Substitutions in a nanobody designed against a molybdopterin synthase sulfur carrier subunit

The starting design is a 126-residue nanobody (VHH) with no reliably predicted position on its target, the molybdopterin synthase sulfur carrier subunit from Aquabacterium. All structures here are computed, so read every effect on binding as a prediction rather than a measurement.

Target sequence: MITIRYFASLREKLGDGDALALHELGTPTVGGVREALMARSPLHAEALAARAGIRVSCDHELCDDAHAVTERAEVAFFPPVTGG

Starting nanobody: EVQLVESGGGLVQAGDSLRLSCTASGRTLDDYSVAWFRQAPGKEREFVSVILVDINIKDYADSVRGRFSISADSAKNTVYLQMNSLKPEDTAVYYCAVAGPDYINKEDLEDKVRHWGQGTQVTVSS

Predicted starting complex, target first:
């Protein structure tokens, strides 16, 4: 199972995380994960849309939607953070 | 005031490993992005790696990806850079740096650094 984590405002909206099987993905990439999650509800679709500026990591490393995923990957989504 | 102390540098041979440490005092590193930069003689300082300590999210320069690993130990207020498969091209002074808690692109990160360490020398001989 691919483990999904949500942080900050995404955690407040979507909870702590989700899980996906690799076979649920259209492509075996972070982009495929995003699309599969966006299909779960209107809230997921709005929160994870590419235009929302949401950052993504795979196995604790910042990446982009093209990054390949494995069946045991951990994919995290989090908003951009601005501090002083 | 944040103060940063790097340690772990030294002289090694190509293929060897080293682990650098960056220990902070004054403030917890959980509130910061903590990065390693390096500067070889006659070259510009370049980004090596960053960790967003609170959420444990990491990034690396392409030249070190797969060989270097950044991690944090919040209990010791310390960030580590594990450097494996070292090459002569890795020879540089390595600097620990802290920036705000922002998720900043590695290309912009140097301009956002608030505090630098004094640096630790790493020399890799062939």
């Amino acid at each position: 199972m691919i483990t999904i984590r949500y942080f900050a405002s995404l955690r407040e909206k979507l909870g702590d995380g989700d899980a996906l099987a690799l076979h649920e993905l259209g492509t075996p990439t972070v982009g495929g994960v995003r699309e599969a999650l966006m299909a779960r509800s209107p809230l997921h679709a709005e929160a994870l849309a590419a235009r929302a500026g949401i950052r993504v990591s795979c196995d604790h490393e910042l990446c982009d939607d093209a990054h390949a995923v494995t069946e045991r990957a951990e994919v995290a989504f989090f908003p951009p953070v601005t501090g002083g | 005031e944040v103060q940063l102390v790097e340690s772990g540098g030294g002289l090694v041979q190509a293929g060897d490993s080293l682990r650098l440490s960056c220990t902070a005092s004054g403030r917890t590193l959980d509130d910061y992005s903590v990065a390693w930069f390096r500067q070889a003689p006659g070259k510009e300082r370049e980004f090596v790696s960053v960790i967003l300590v609170d959420i444990n999210i990491k990034d690396y320069a392409d030249s070190v990806r797969g060989r270097f690993s950044i991690s944090a130990d919040s209990a010791k207020n310390t960030v580590y850079l594990q450097m494996n498969s070292l090459k002569p091209e890795d020879t540089a002074v390595y600097y620990c740096a802290v920036a705000g808690p922002d998720y900043i692109n590695k290309e912009d990160l140097e301009d956002k650094v608030r505090h630098w360490g004094q640096g630790t020398q790493v020399t890799v001989s062939s």

Residues are numbered sequentially along each chain, without an antibody numbering scheme. Every substitution is in the binder, and each mutant is built from and compared with the incumbent, the best design so far.

1. Q: What happens with I57V in CDR2 and D102Y in CDR3?
A: The mutant ranks higher and becomes the incumbent. A credible pose emerges, with binder Val57 against target Ser57, Leu62 and Phe78, and binder Tyr102 against target Ala8 and Val81. These mostly nonpolar surfaces plausibly suit an aromatic ring better than a carboxylate, though neither substitution can take the credit alone.

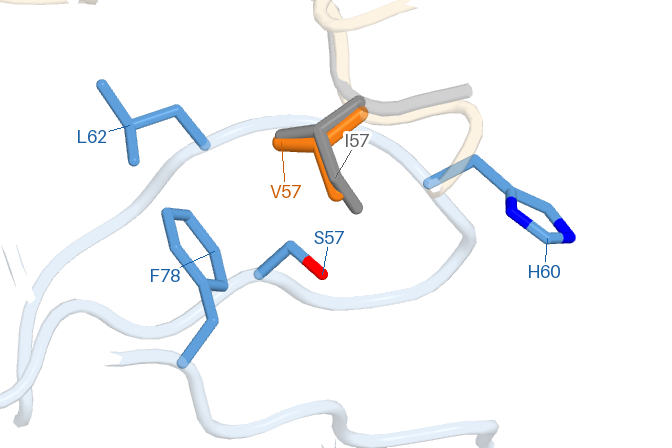
I57V near target Ser57, His60, Leu62 and Phe78, with the old side chain gray, the new one orange and target residues blue. Throughout, dashed lines are the polar contacts of just the one model drawn; some don't hold up in repeat predictions, and the text doesn't count them.

2. Q: How do I55T in CDR2 and Y103F in CDR3 fare?
A: They are predicted to be severely damaging. In the incumbent, binder Ile55 rests on target Phe7 and Phe78, and binder Tyr103 on target Thr82; the mutant has no dependable pose. A small, polar threonine may cover two aromatic rings poorly, but the hydroxyl lost at 103 could also matter.

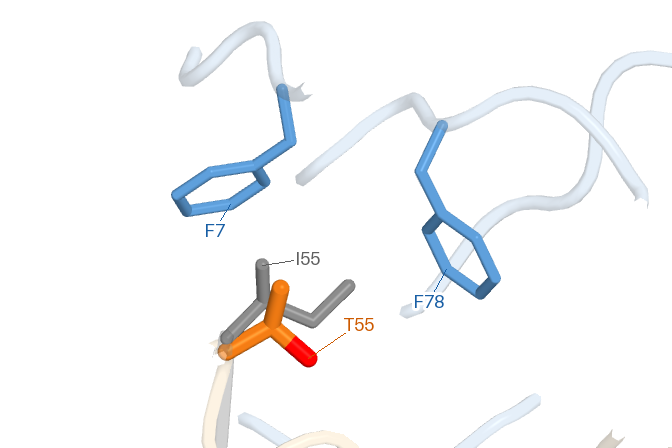
I55T, overlaid on the earlier pose, with target Phe7 and Phe78.

3. Q: What about V57A with R114L in CDR3?
A: This mutant ranks far lower and cannot be placed with confidence. Binder Arg114 only grazes target Gly84, whereas Val57 meets three target residues. Alanine's single methyl probably leaves that site underfilled, although the new leucine may contribute.

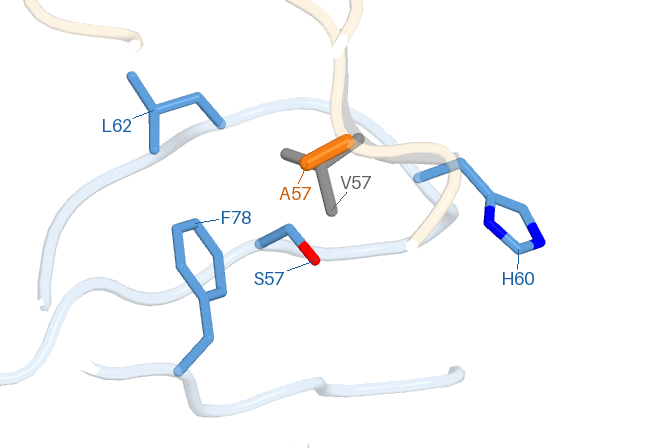
V57A, overlaid on the earlier pose, with target Ser57, His60, Leu62 and Phe78.

4. Q: And V57I with R114D?
A: The pair is predicted to be tolerated, ranking about level, so the incumbent stays. Binder Ile57 keeps valine's partners and also reaches target His60, while Asp114 makes no lasting contact. Unless the effects cancel, either branched aliphatic residue serves at 57, and the charge at 114 matters little.

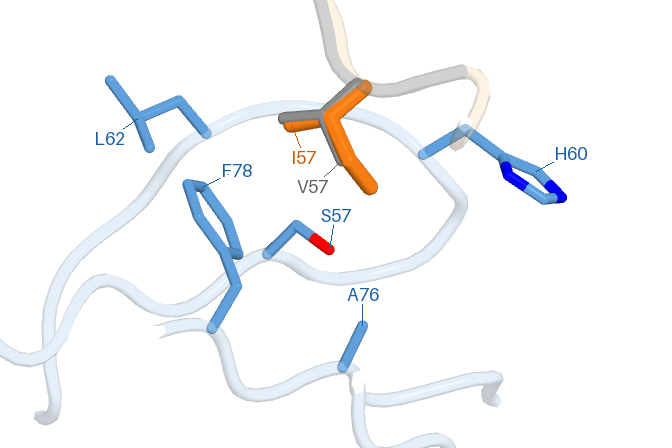
V57I with target Ser57, His60, Leu62, Ala76 and Phe78.

5. Q: What follows from V57H with I104L in CDR3?
A: Together they are expected to hurt badly. Binder Val57 and Ile104 both lean on target Leu62 in the incumbent, and the mutant loses any settled pose. Histidine brings a polar ring and leucine moves a branch point, so either could spoil the fit.

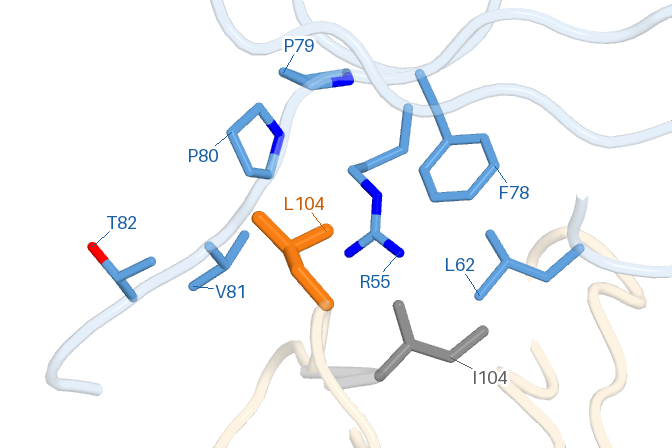
I104L, overlaid on the earlier pose, with target residues including Arg55, Leu62 and Phe78.

6. Q: How do V57E and I104F compare?
A: They come out far behind in the prediction. The same contacts around target Leu62 are at stake, and no convincing pose remains. Burying glutamate's charge there is likely costly, and phenylalanine may be too bulky, but the two effects cannot be separated.

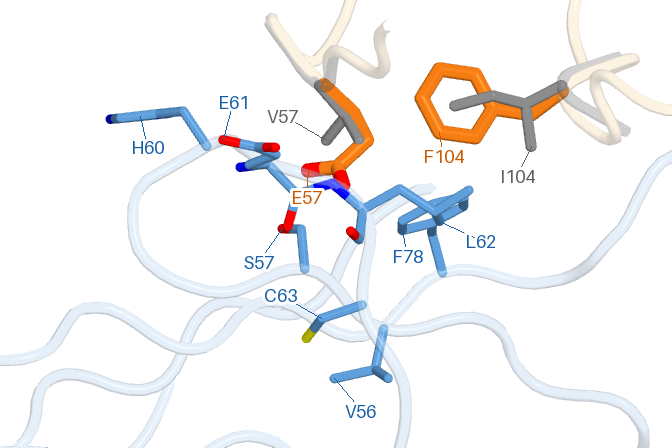
V57E and I104F, overlaid on the earlier pose, with target residues including Ser57, Leu62 and Phe78.

7. Q: What does K58Y in CDR2 do alone?
A: It is predicted to be advantageous and is carried forward. Binder Lys58 forms main-chain hydrogen bonds with the backbone of target His60 and Leu62. Tyr58 keeps them and lays its side chain against target His60 and Glu61. The gain probably comes from that broad ring, which offers more packing surface than a flexible lysine.

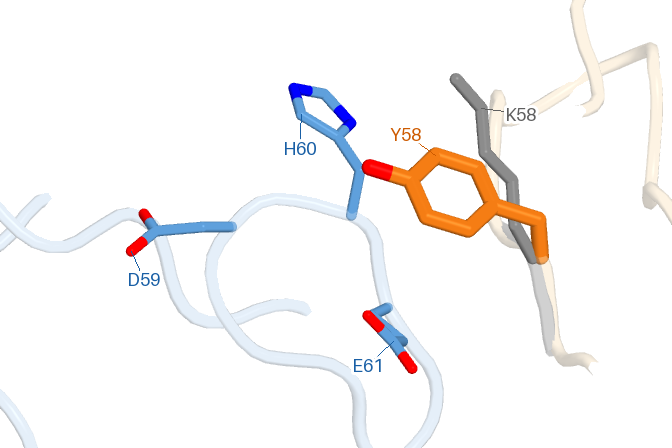
K58Y with target Asp59, His60 and Glu61.

8. Q: What is the effect of N105D in CDR3?
A: It is expected to help, and this mutant takes over as incumbent. Both the old asparagine and the new aspartate only brush target Arg55, so the contacts do not explain the gain. Attraction between the new negative charge and that arginine is a reasonable inference.

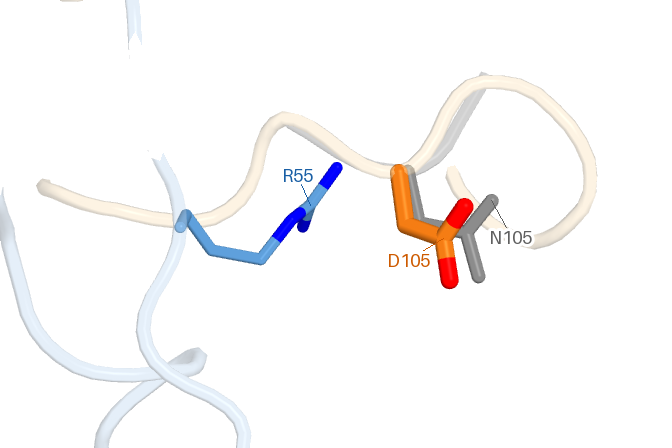
N105D with target Arg55.

9. Q: Where do I55V and Y58T, both in CDR2, leave the design?
A: It ranks much lower, without a trustworthy pose. In the incumbent, binder Ile55 covers target Phe7 and Phe78, while Tyr58 adds to its earlier contacts a hydrogen bond to the backbone of target Asp59. Both replacements are smaller, so either may give up needed packing.

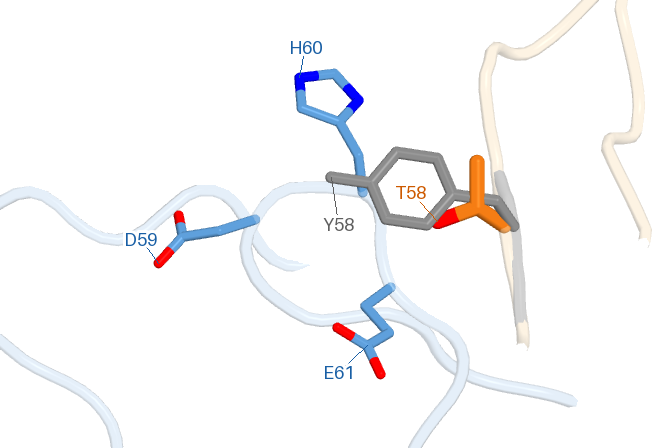
Y58T, overlaid on the earlier pose, with target Asp59, His60 and Glu61.

10. Q: What does Y58E do by itself?
A: The prediction puts it far behind. Binder Glu58 retains the backbone pairing with target His60 and Leu62, but loses the packing on target His60 and Glu61 and the bond to target Asp59. Since the main-chain bonds survive, the side chain appears to make the difference.

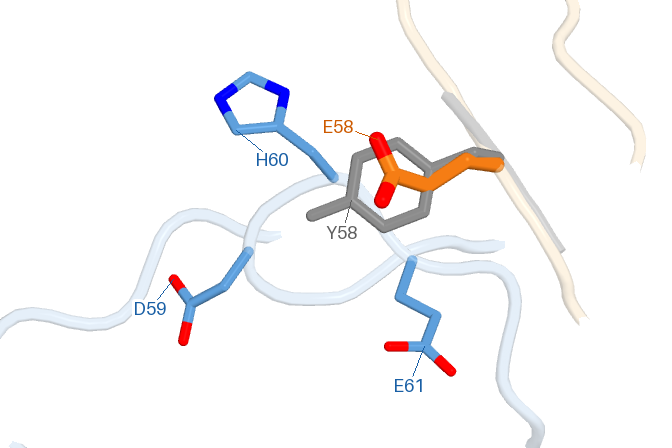
Y58E with target Asp59, His60 and Glu61.

11. Q: And Y58D?
A: This substitution is predicted to be highly damaging. Binder Asp58 keeps the backbone pairing, sheds tyrosine's other contacts and puts a negative charge near target Glu61. Repulsion may add to the cost, but glutamate fares poorly without such a close approach, so the missing ring is the likelier shared cause.

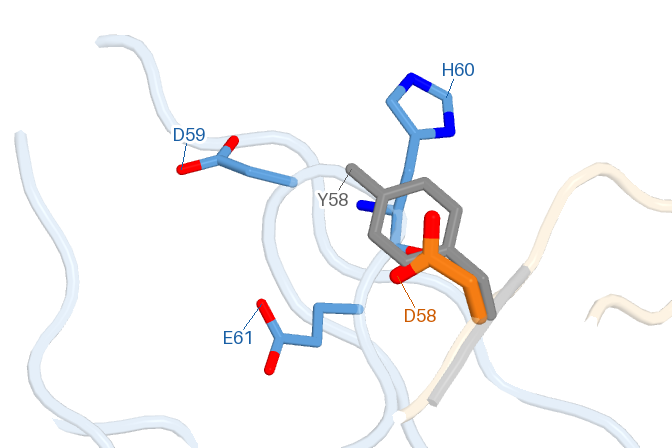
Y58D with target Asp59, His60 and Glu61.

12. Q: What comes of L52I in CDR2 with Y103R in CDR3?
A: The pair comes out ahead in the prediction, and both substitutions are kept. Binder Ile52 sits on target Phe78, as leucine does. Binder Arg103 preserves the contact that tyrosine makes with target Val81 in the incumbent, and adds a hydrogen bond to the backbone of target Gly83. Arginine can pack with its stem and donate bonds with its tip, which may explain the gain, though isoleucine could share in it.

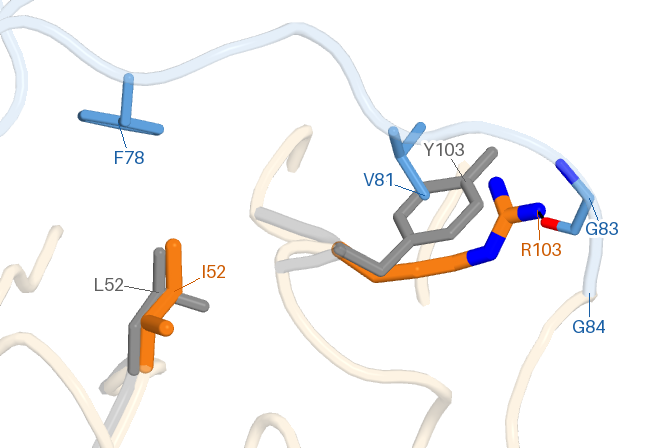
Y103R and L52I with target Phe78, Val81, Gly83 and Gly84.

13. Q: How does N56Q in CDR2 fare alongside Y102D?
A: The mutant ranks far lower. Binder Gln56 keeps only the main-chain member of asparagine's two hydrogen bonds to target His60. Binder Asp102 leaves target Ala8 and Phe78, where the tyrosine now rests, for target Val81 and a hydrogen bond to the Thr82 backbone. Elsewhere, binder Ile52 loses target Phe78 and binder Val57 picks up target Leu62. The new contacts seemingly cannot repay these losses.

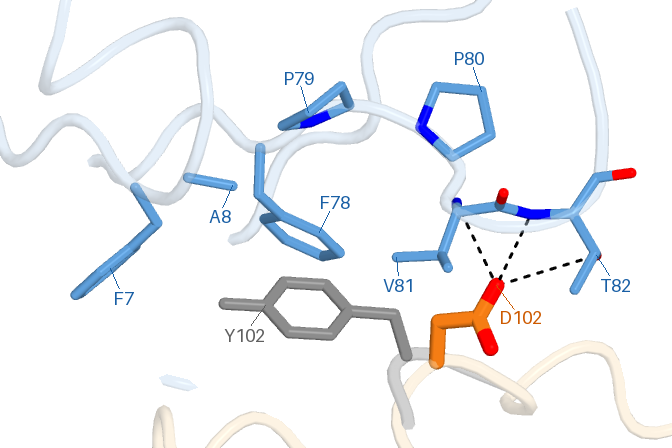
Y102D with target residues including Ala8, Phe78, Val81 and Thr82.

14. Q: What does Y58D do in the present incumbent?
A: It is again expected to hurt greatly. Binder Asp58 holds the backbone pairing but forfeits tyrosine's packing and its bond to target Asp59, and sits near the like charge of target Glu61. Binder Val57 gains a contact with target Leu62, apparently too little to compensate.

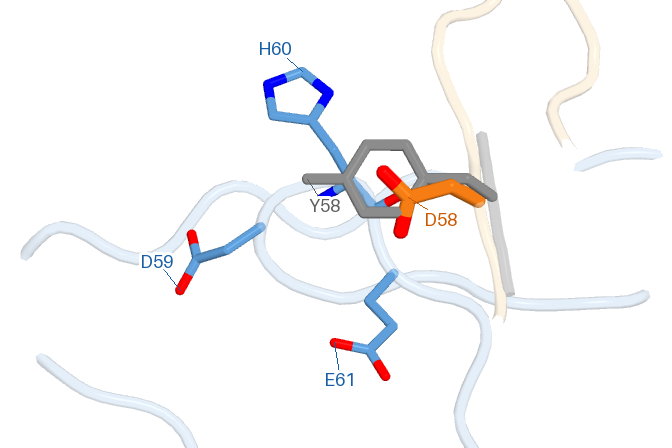
Y58D with target Asp59, His60 and Glu61.

15. Q: What about N56D with D59N, both in CDR2?
A: They are predicted to be tolerated, with no real change, and are not carried forward. Binder Asp56 trades the side-chain hydrogen bond to target His60 for packing, keeping the main-chain bond. Binder Asn59 stays on target Leu62 and removes a like-charge encounter with target Glu61. A loss and a gain may cancel, or both may be minor.

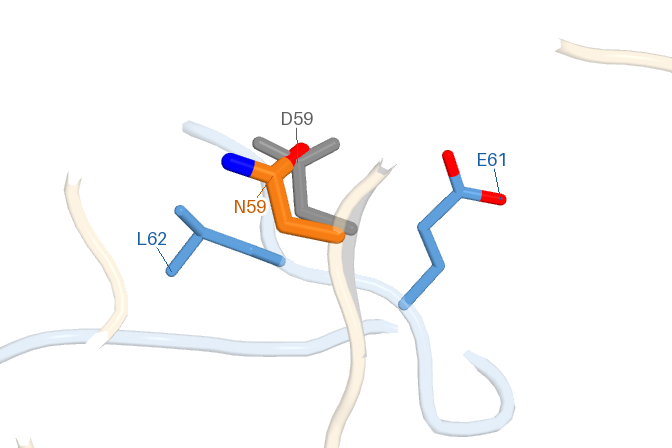
D59N with target Glu61 and Leu62.

16. Q: How do Y102H and D105S, both in CDR3, turn out?
A: They fall far behind in the prediction. Binder His102 touches target Val81 instead of Ala8 and Phe78. Binder Asp105 forms a salt bridge with target Arg55 in this incumbent, whereas serine hardly reaches it. Binder Val57 gains target Leu62, but the lost aromatic packing, the lost charge pair or both probably outweigh that.

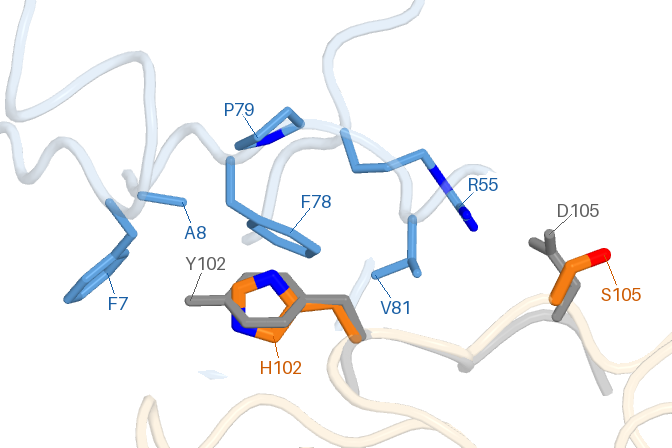
Y102H and D105S with target residues including Ala8, Arg55, Phe78 and Val81.

The best design overall is mutant 12, carrying L52I, I57V, K58Y, D102Y, Y103R and N105D. It ranks far higher than the start, and its interface is predicted with confidence.

Final nanobody: EVQLVESGGGLVQAGDSLRLSCTASGRTLDDYSVAWFRQAPGKEREFVSVIIVDINVYDYADSVRGRFSISADSAKNTVYLQMNSLKPEDTAVYYCAVAGPYRIDKEDLEDKVRHWGQGTQVTVSS

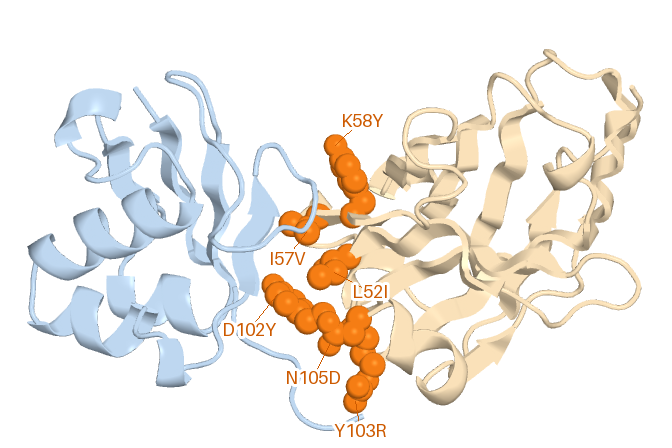
The whole final complex, with the target pale blue, the binder pale orange and side chains that differ from the start as orange spheres.

What does this target want from a binder? The predictions favor nonpolar cover over target Phe7, Ala8, Leu62 and Phe78, supplied by binder Ile52, Ile55, Tyr102, Ile104 and valine or isoleucine at 57. Most of this evidence comes from paired substitutions, so individual preferences remain uncertain.

Along target residues 59 to 62, the predictions favor backbone pairing reinforced by tyrosine at binder position 58, the best-isolated preference. Binder Asn56 hydrogen-bonds to target His60, and two untested framework residues meet target Glu61: Tyr60 by packing and Arg65 through a salt bridge. In CDR3, the favored choices are aspartate at 105, facing target Arg55, and arginine at 103, reaching target Val81 and Gly83.

Above all, the predictions argue against an acidic residue at binder position 58. More tentatively, they disfavor shrinking Ile55, putting a tiny, polar or charged residue at 57, reshaping Ile104, or giving up Tyr102 or the negative charge at 105.